# Side-chain substitutions in a helical minibinder against RimM

The site on ribosome maturation factor RimM from Eubacteriales posed a mixed chemical problem. Its strands and loops presented hydrophobic side chains among charged residues and exposed backbone groups, so a binder had to cover nonpolar surface without leaving buried polar atoms unpaired.

Target sequence: MKATFNMGKIVNSHGIKGEVRIYPYTDDLNKFEEFDYLLIEGEGEKKFEVESSRVHKNMVLLKFKAFNDINEITRFKEKNIYIYREDAKDDGEGHYIVDLIGCAILDEQRTEVGILEDVLQNTAQDLYVIKQPNGNRFYLPVVDDFVKRVDLDKREIIVHIIEGLIE

Starting minibinder, 89 residues: DEEIRIMIEIIRSLAQIIRLYRQGRIEEASGSLQSLLTLLLRLTQDEDLDPPIRRFFRRLAIIVYRALRFVLEIIYERRRRDRRRRRRR

Computed backbone of the complex, before any changes:
Amino acid sequence: MKATFNMGKIVNSHGIKGEVRIYPYTDDLNKFEEFDYLLIEGEGEKKFEVESSRVHKNMVLLKFKAFNDINEITRFKEKNIYIYREDAKDDGEGHYIVDLIGCAILDEQRTEVGILEDVLQNTAQDLYVIKQPNGNRFYLPVVDDFVKRVDLDKREIIVHIIEGLIE
Amino acid sequence: DEEIRIMIEIIRSLAQIIRLYRQGRIEEASGSLQSLLTLLLRLTQDEDLDPPIRRFFRRLAIIVYRALRFVLEIIYERRRRDRRRRRRR
């Protein structure tokens, strides 16, 4: 699965016509109006088109085009929602750290590089902070040249390692 | 011509990185180092370049990465210390 941002969590329904109430993981609540789709935890890579969203009492009320009835969205209670990084305007928000920390970092031959310890934000690009088995830190820019796949179901991240870079 | 232009861009990036670091602008220096690393990575994979030239850029990329790692460790440890202080309050 490609790299994603965790944008928040569906905490409940709102009304009977299929709106969901979202606890946002971003300080900019109006950012949700910019998204054409969201991914829902447990639904794989399926993109759910967004019809509308609005801010309500420090939460976001969001309507998916596919769902028009409360019975259709009740199963999404407590599910996280995501957007692919390539489709998000760069907002650099920090809540993605919680979902990524602890993932195994593997090279393209699936050899262990380390474990994701942290994501360092507010630099030119986000950076993965990787704890190697020897205890040293390895820093990797979060760009397509280096980060090839993020699989949150398997808790694995596949990265490209320049020959000779890891001592 | 093209190779000369690439080398000029690398030299400009190094000069800017040194200037920013000497001024104490560590986060900006790290950004310039990241951009330079990205350029060098792409050059190591450019099959229009002769293998010795690609190997030179790979060696340079390792040096630039070590400089970047040094700067990032400073930034990361500073931020970790700040986070610990906030939690104790």
């Amino acid at each position: 699965m490609k790299a994603t941002f965790n944008m928040g969590k569906i905490v409940n329904s709102h009304g009977i016509k299929g709106e969901v109430r979202i606890y946002p993981y971003t300080d900019d609540l109006n950012k949700f109006e910019e998204f054409d789709y969201l991914l829902i935890e447990g639904e794989g890579e399926k993109k759910f088109e967004v019809e509308s969203s609005r801010v309500h009492k420090n939460m976001v009320l969001l309507k998916f085009k596919a769902f028009n009835d409360i019975n259709e969205i009740t199963r999404f209670k407590e599910k996280n929602i995501y957007i692919y990084r390539e489709d998000a305007k760069d907002d650099g928000e920090g809540h993605y750290i919680v979902d990524l920390i602890g993932c195994a970092i593997l090279d393209e031959q699936r050899t262990e590089v380390g474990i994701l310890e942290d994501v360092l934000q507010n630099t030119a690009q986000d950076l993965y902070v990787i704890k190697q088995p020897n205890g040293n830190r390895f820093y990797l820019p979060v760009v397509d040249d280096f980060v090839k796949r993020v699989d949150l179901d398997k808790r694995e991240i596949i990265v490209h390692i320049i020959e000779g870079l890891i001592e | 011509d093209e190779e000369i232009r690439i080398m000029i861009e690398i030299i400009r990036s190094l000069a800017q990185i040194i200037r920013l670091y000497r001024q104490g602008r560590i986060e900006e220096a790290s950004g310039s180092l990241q951009s330079l690393l990205t350029l060098l990575l792409r050059l190591t994979q450019d099959e229009d370049l002769d293998p010795p030239i690609r190997r030179f850029f790979r060696r340079l990329a390792i040096i630039v990465y070590r400089a970047l790692r040094f700067v990032l460790e400073i930034i990361y440890e500073r931020r970790r210390r700040d986070r610990r202080r906030r939690r104790r309050r």

Binder helix 2 lay mainly against target loops, while helix 3 crossed the strands bearing target R137 and Y139. Each mutant was made from the baseline, meaning the best design so far, and compared with it. All structures and outcomes were computed, and none was confirmed by experiment. Below, residues numbered above 89 belong to the target, and the rest to the binder unless stated otherwise.

## 1. E27→I + R42→L + R66→Y

On helix 2, E27 grazed target N122 and R42 formed a salt bridge with D145; R66 on helix 3 had no stable partner. The predicted effect of E27→I + R42→L + R66→Y was to reduce binding, and the baseline was kept.

I27 only brushed N122 and T123, L42 lost the bridge, and Y66 lay against L165 and hydrogen-bonded to its backbone. The binder shifted, weakening the contacts of Y76. Losing the charge pair may have outweighed the new contact, although the substitutions were not separated here.

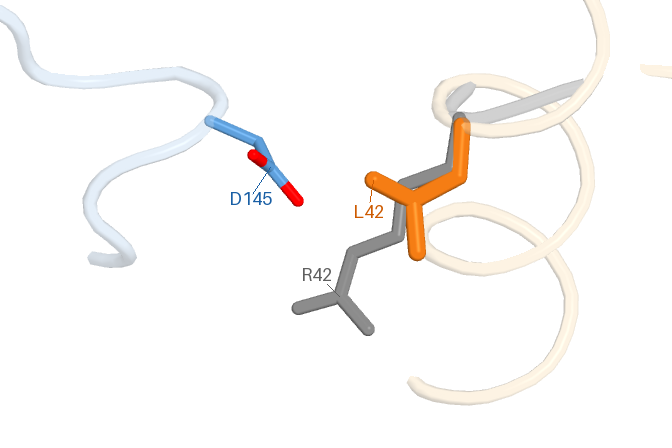
R42→L near target D145, with the old side chain in gray, the new one in orange and the target in blue. Dashes in these pictures mark polar contacts in a single prediction; the description keeps to bonds found in a majority of the models.

## 2. Q45→I + E73→K + E77→F

Q45 on helix 2 skimmed target H160. On helix 3, E73 and E77 both paired with R137, and E73 also hydrogen-bonded to Y139. Introducing Q45→I + E73→K + E77→F gave a decline in predicted binding.

In a shifted pose, I45 and K73 made only glancing contacts and F77 made no lasting one. Target R137 had lost both acidic partners, one to a like charge, which probably contributed to the decline.

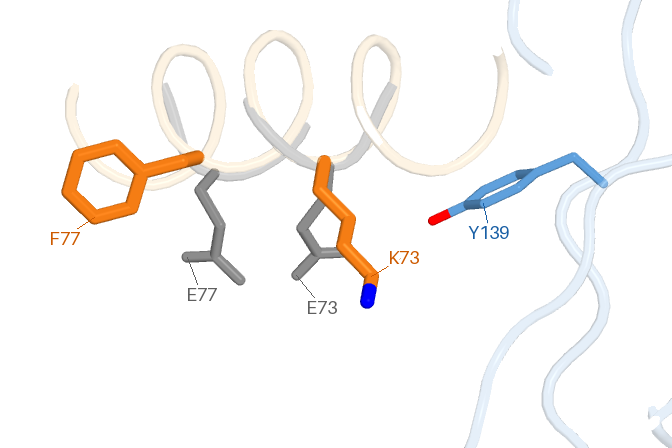
E73→K + E77→F, shown with target Y139.

## 3. R66→K + L72→K + E73→K

Along helix 3, R66 lacked a steady contact, L72 rested on target L127 and Y139, and E73 engaged R137 and Y139. Predicted binding for R66→K + L72→K + E73→K was far worse than that of the baseline.

The mutant could not be placed reliably on the target, so no new contacts could be assigned. Plausibly, K72 put a charge on a hydrophobic patch while K73 turned attraction to R137 into repulsion.

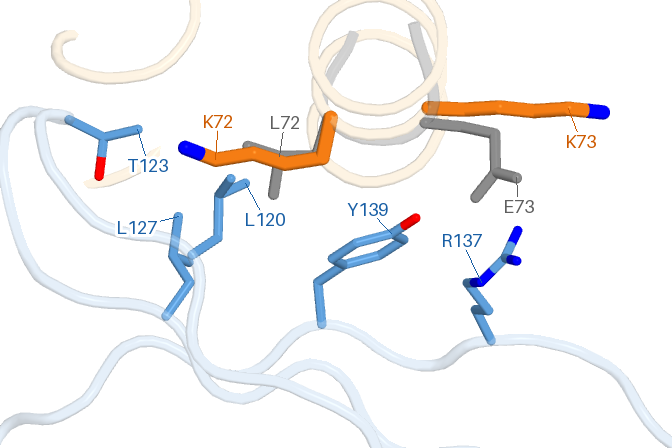
L72→K + E73→K laid onto the earlier pose, with target L120, T123, L127, R137 and Y139.

## 4. R69→E

R69 on helix 3 lay against target Y139 and formed a salt bridge with E167. When R69→E was made, modelled binding went down.

E69 still touched Y139, and R66 gained a hydrogen bond to the L165 backbone, but the salt bridge was gone. The arginine therefore seemed to contribute through its positive, hydrogen-donating tip as well as through packing.

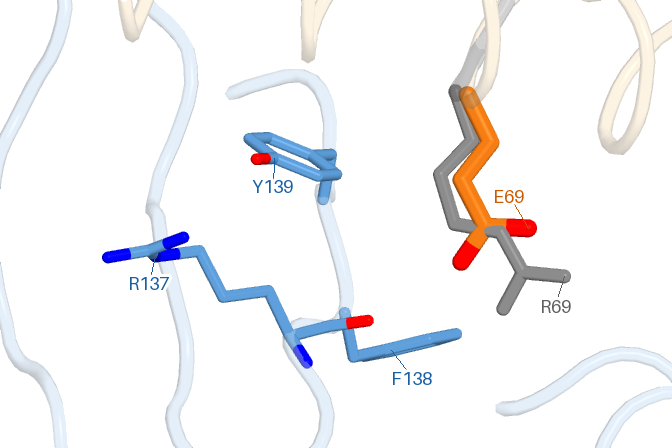
R69→E beside target R137, F138 and Y139.

## 5. E73→K + Y76→M + R80→K

On helix 3, Y76 hydrogen-bonded to target E117 and D118 and nestled among D118, V129, R137 and Y139. E73 engaged R137 and Y139, while R80 sat near the like charge of R137. What E73→K + Y76→M + R80→K did to computed binding was lower it.

M76 retained only Y139, and neither lysine held a contact. The binder moved, gaining several contacts on helix 2 but losing the bridge from E77 to R137. Those gains apparently could not replace the polar network on the strands.

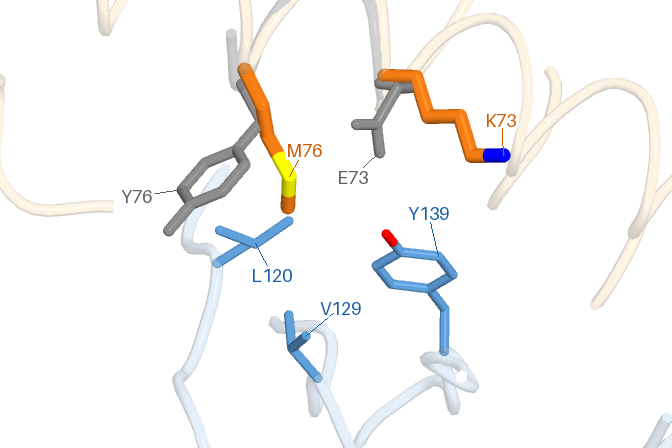
Y76→M + E73→K with target L120, V129 and Y139.

## 6. L37→F + D82→R + R87→D

L37 on helix 2 touched target F146, whereas D82 and R87, late in helix 3, had no regular partners. Introducing L37→F + D82→R + R87→D brought an improvement in predicted binding, and all three substitutions entered the baseline.

F37 reached P141, F146 and L165, and Q34 gained contact with A124. R82 remained free, and D87 lay near the like charge of target E78. Fuller coverage of the hydrophobic patch by the ring was the likeliest explanation, but no mutant isolated it.

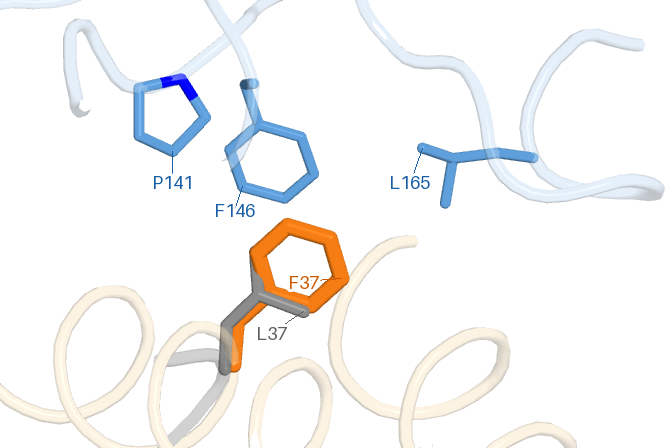
L37→F among target P141, F146 and L165.

## 7. Y76→L

Y76 still bonded to target E117 and D118, with its ring against V129, R137 and Y139. Binding of the Y76→L mutant was expected to be weaker than that of the baseline.

L76 touched L120 and Y139, and the pose changed, separating F37 from F146 and R42 from D145. Leucine preserved some nonpolar contact but probably lacked the reach and the hydroxyl needed for the two acidic residues.

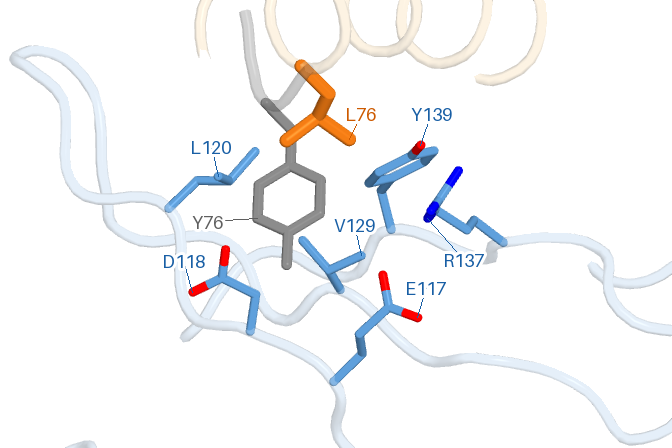
Y76→L with target E117, D118, L120, V129, R137 and Y139.

## 8. R83→K + R86→N + D87→Q

At the end of helix 3, R83 paired with target D118 and both touched and hydrogen-bonded to target Y23. R86 contacted target M59, and D87 lay near target E78. With R83→K + R86→N + D87→Q in place, predicted binding stayed about the same, and the substitutions were not carried forward.

None of the new residues held a steady contact. The tail interactions appeared to be worth little, as is common for exposed charge pairs, although relief of repulsion at position 87 could have masked a loss.

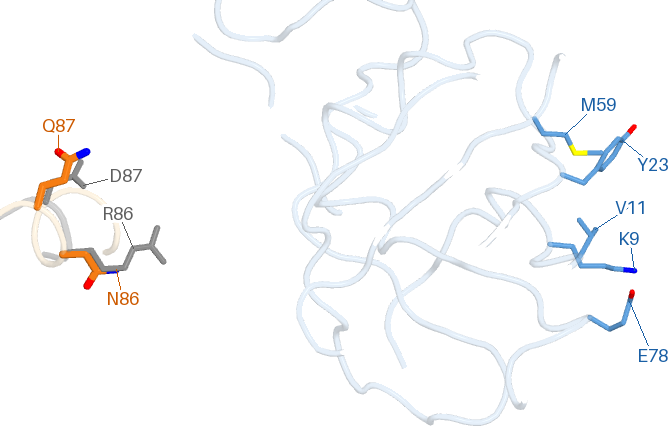
R86→N + D87→Q with target K9, V11, Y23, M59 and E78.

## 9. Y65→F

Y65 on helix 3 sat against target F138, Y139 and L165 and hydrogen-bonded to the Y139 backbone. The modelled effect of Y65→F, which removed only the hydroxyl, was to reduce binding sharply.

F65 kept F138 and L165 but lost the backbone bond. R69 and R79 also lost bonds to the target backbone, while R80 gained a bridge to E117. The hydroxyl probably satisfied an exposed polar group on the strand and helped hold the helix in register.

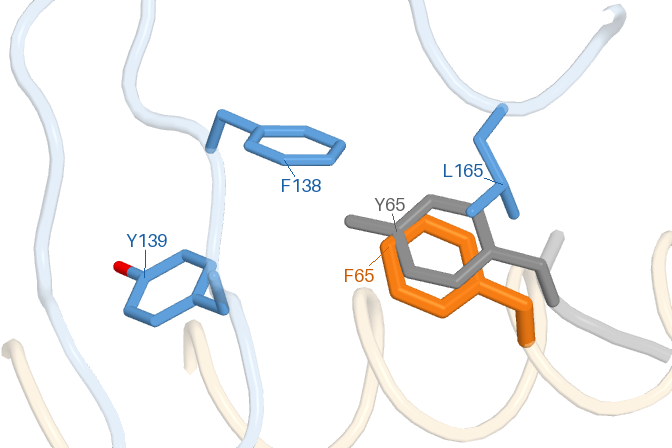
Y65→F against target F138, Y139 and L165.

## 10. Q34→N

Q34 on helix 2 contacted target A124 and L127 and hydrogen-bonded to the Q125 backbone. Introducing Q34→N, which shortened the side chain by one methylene, produced a large improvement in predicted binding. This mutant became the baseline.

N34 kept those contacts and added packing and hydrogen bonds with N122 and Q125. S30 also gained a bond to N122. The shorter amide seemed to suit the spacing of this loop, allowing more of its polar groups to be paired.

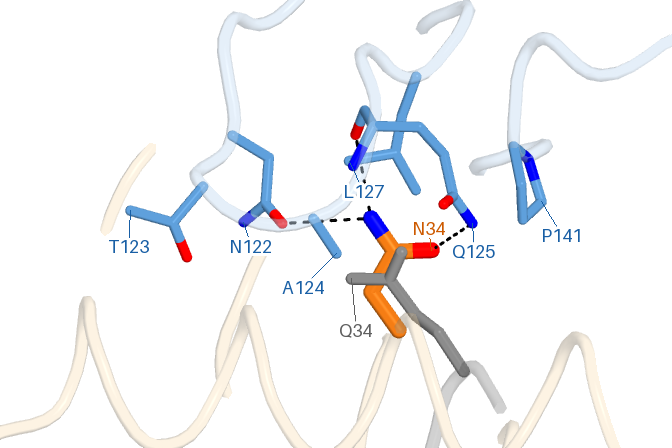
Q34→N with target N122, T123, A124, Q125, L127 and P141.

## 11. I26→L + R69→A + Y76→L

I26 on helix 2 had no stable target contact. R69 now bonded to the backbone of target R137 and leaned on Y139, while Y76 bonded to E117 and D118 amid L120, V129 and R137. Computed binding for I26→L + R69→A + Y76→L was worse than that of the baseline.

L26 stayed free, A69 touched Y139, and L76 touched L120 and Y139. The binder shifted, and E77 and R83 lost their salt bridges. Removing hydrogen bonds to the strands was the probable cause, consistent with the earlier single substitutions at 69 and 76.

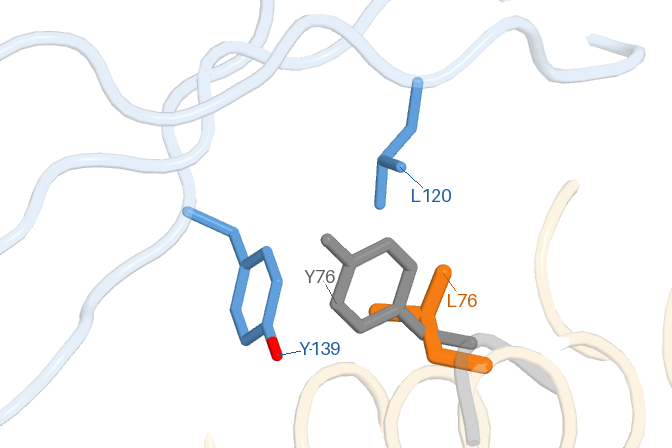
Y76→L beside target L120 and Y139.

## 12. L41→I

L41 on helix 2 rested against target F146 and I162. When L41→I was made, expected binding was essentially unchanged, and the baseline retained leucine.

I41 reached the same two residues, though I62 lost contact with G164. This hydrophobic patch apparently tolerated either branching pattern.

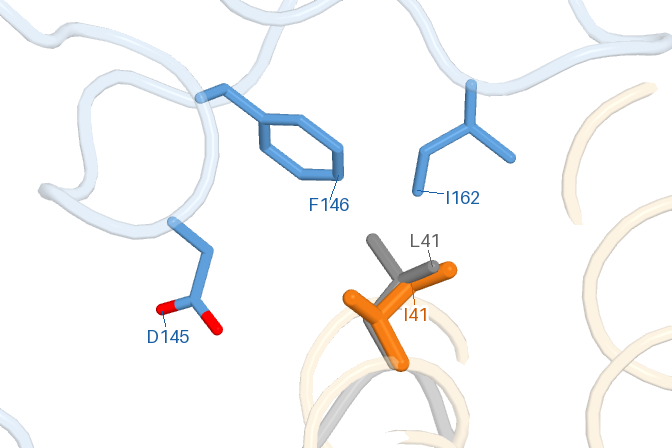
L41→I near target D145, F146 and I162.

## 13. I62→H + E73→Y + R79→Y

On helix 3, I62 covered target G164, E73 engaged R137 and Y139, and R79 lay along L120. What I62→H + E73→Y + R79→Y did to predicted binding was weaken it greatly.

H62 touched L165 in an altered pose, and neither new tyrosine found a lasting partner. Y76 lost its bond to D118 and its packing with E117 and V129. The bulky rings may have displaced helix 3 while an acidic partner of R137 was removed, but the loss could not be assigned to one position.

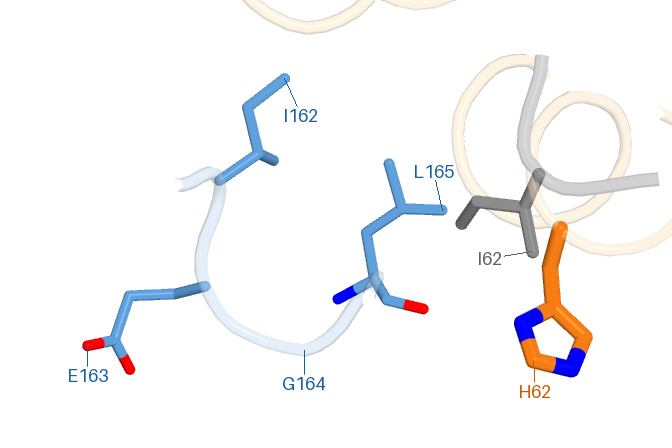
I62→H with target I162, E163, G164 and L165.

## 14. N34→I + E73→S + R86→N

N34 hydrogen-bonded to target N122 and Q125, E73 held R137 and Y139, and R86 had no steady contact in this baseline. Introducing N34→I + E73→S + R86→N led to a steep decline in modelled binding.

I34 made only packing contacts, with Q125, L127 and P141, and S73 scarcely reached Y139. N86 gained bonds to the backbone of target N6 and Y25, but the pose moved and T38 and Y76 lost hydrogen bonds. Stripping polar partners from both loop and strand probably cost more than the tail could recover.

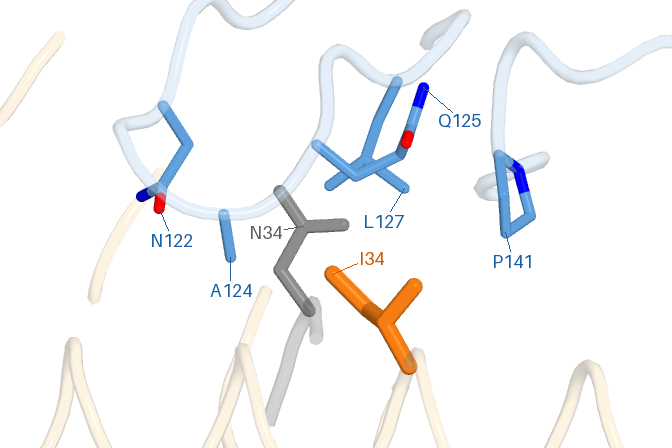
N34→I with target N122, A124, Q125, L127 and P141.

## 15. R42→L

R42 on helix 2 both lay against target D145 and formed a salt bridge with it. Binding with R42→L alone was predicted to be poorer than that of the baseline.

L42 still touched D145 but could not pair with its charge. Elsewhere, L72 gained L120 and R69 lost its bond to the R137 backbone. The result suggested that the salt bridge mattered, and that its loss had also contributed in mutant 1.

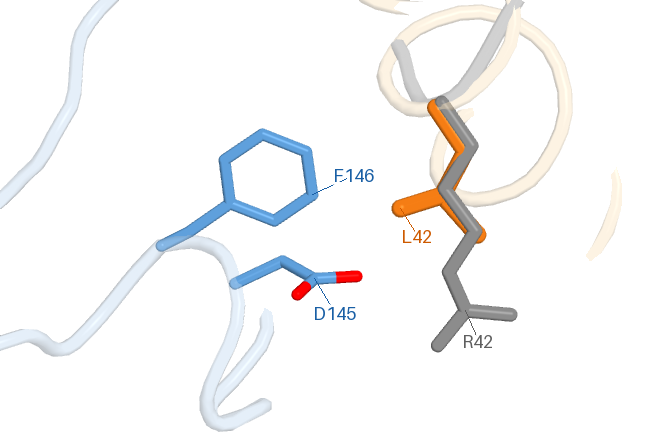
R42→L beside target D145 and F146.

## 16. Y76→L

In the baseline containing N34, Y76 bonded to target E117 and D118 and contacted L120, V129 and R137. When Y76→L was made alone in this background, computed binding fell.

L76 again settled on L120 and Y139 in a shifted pose, and both E73 and E77 lost their bridges to R137. R69 exchanged its backbone bond for a bridge to E167. The stronger predicted hold on the loop did not appear to make the tyrosine dispensable.

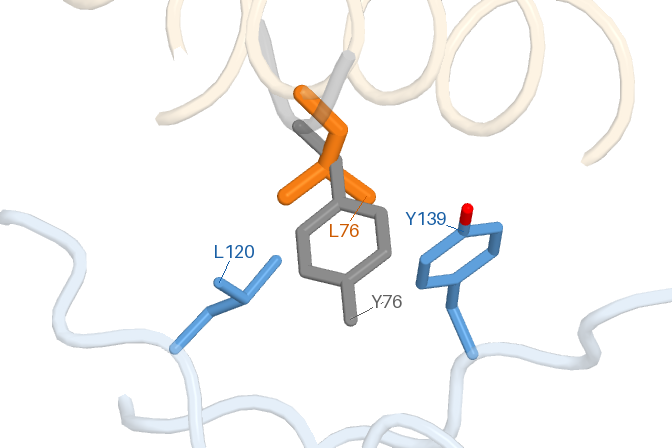
Y76→L shown with target L120 and Y139.

## 17. R80→K

R80 on helix 3 sat close to the positive charge of target R137. The predicted effect of R80→K on binding was essentially nil, so the baseline stood.

K80 formed a salt bridge with E117 but remained near R137. The added bridge brought no evident benefit, which the contacts alone did not explain.

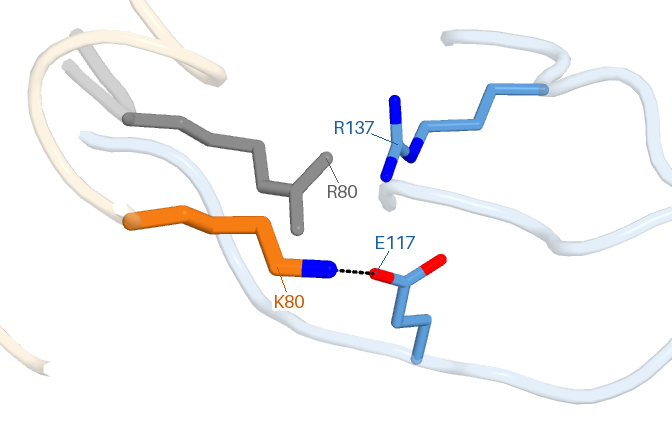
R80→K with target E117 and R137.

## The best design and the preferences of the site

The best design was mutant 10, which carried Q34→N + L37→F + D82→R + R87→D. Its interface was modelled with confidence, and its predicted binding was far better than that of the starting design.

Final sequence: DEEIRIMIEIIRSLAQIIRLYRQGRIEEASGSLNSLFTLLLRLTQDEDLDPPIRRFFRRLAIIVYRALRFVLEIIYERRRRRRRRRDRR

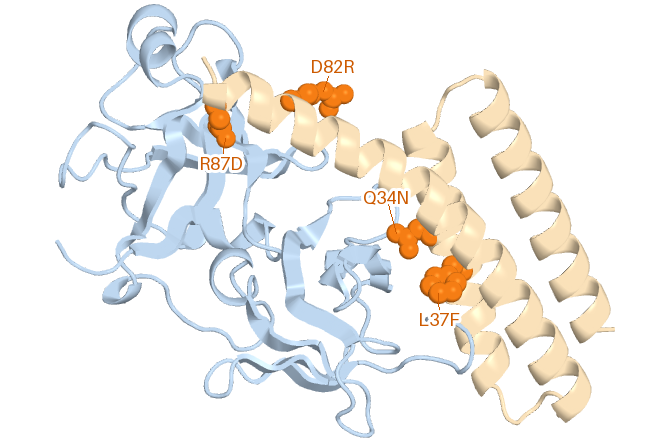
The final complex, with the target in pale blue, the binder in pale orange and the side chains that differ from the start as orange spheres.

On helix 2, the predictions favored a short amide at 34 to hydrogen-bond with target N122 and Q125, and arginine at 42 opposite D145. Hydrophobic residues lay between them: leucine or isoleucine served at 41, and phenylalanine at 37 covered P141 and L165, though its benefit was seen only in combination.

On helix 3, they favored tyrosine at 65 for the Y139 backbone, tyrosine at 76 for E117 and D118, and arginine at 69. Combined substitutions gave less direct support for a nonpolar residue at 72 and acidic residues at 73 and 77 facing R137. Position 80 accepted lysine, and the tail tolerated polar replacements.

The predictions disfavored charge reversal along the middle of helix 3 and, above all, replacing a paired polar group in the main interface with a purely hydrophobic side chain. The residues best suited to this target packed against it and satisfied its polar groups at the same time.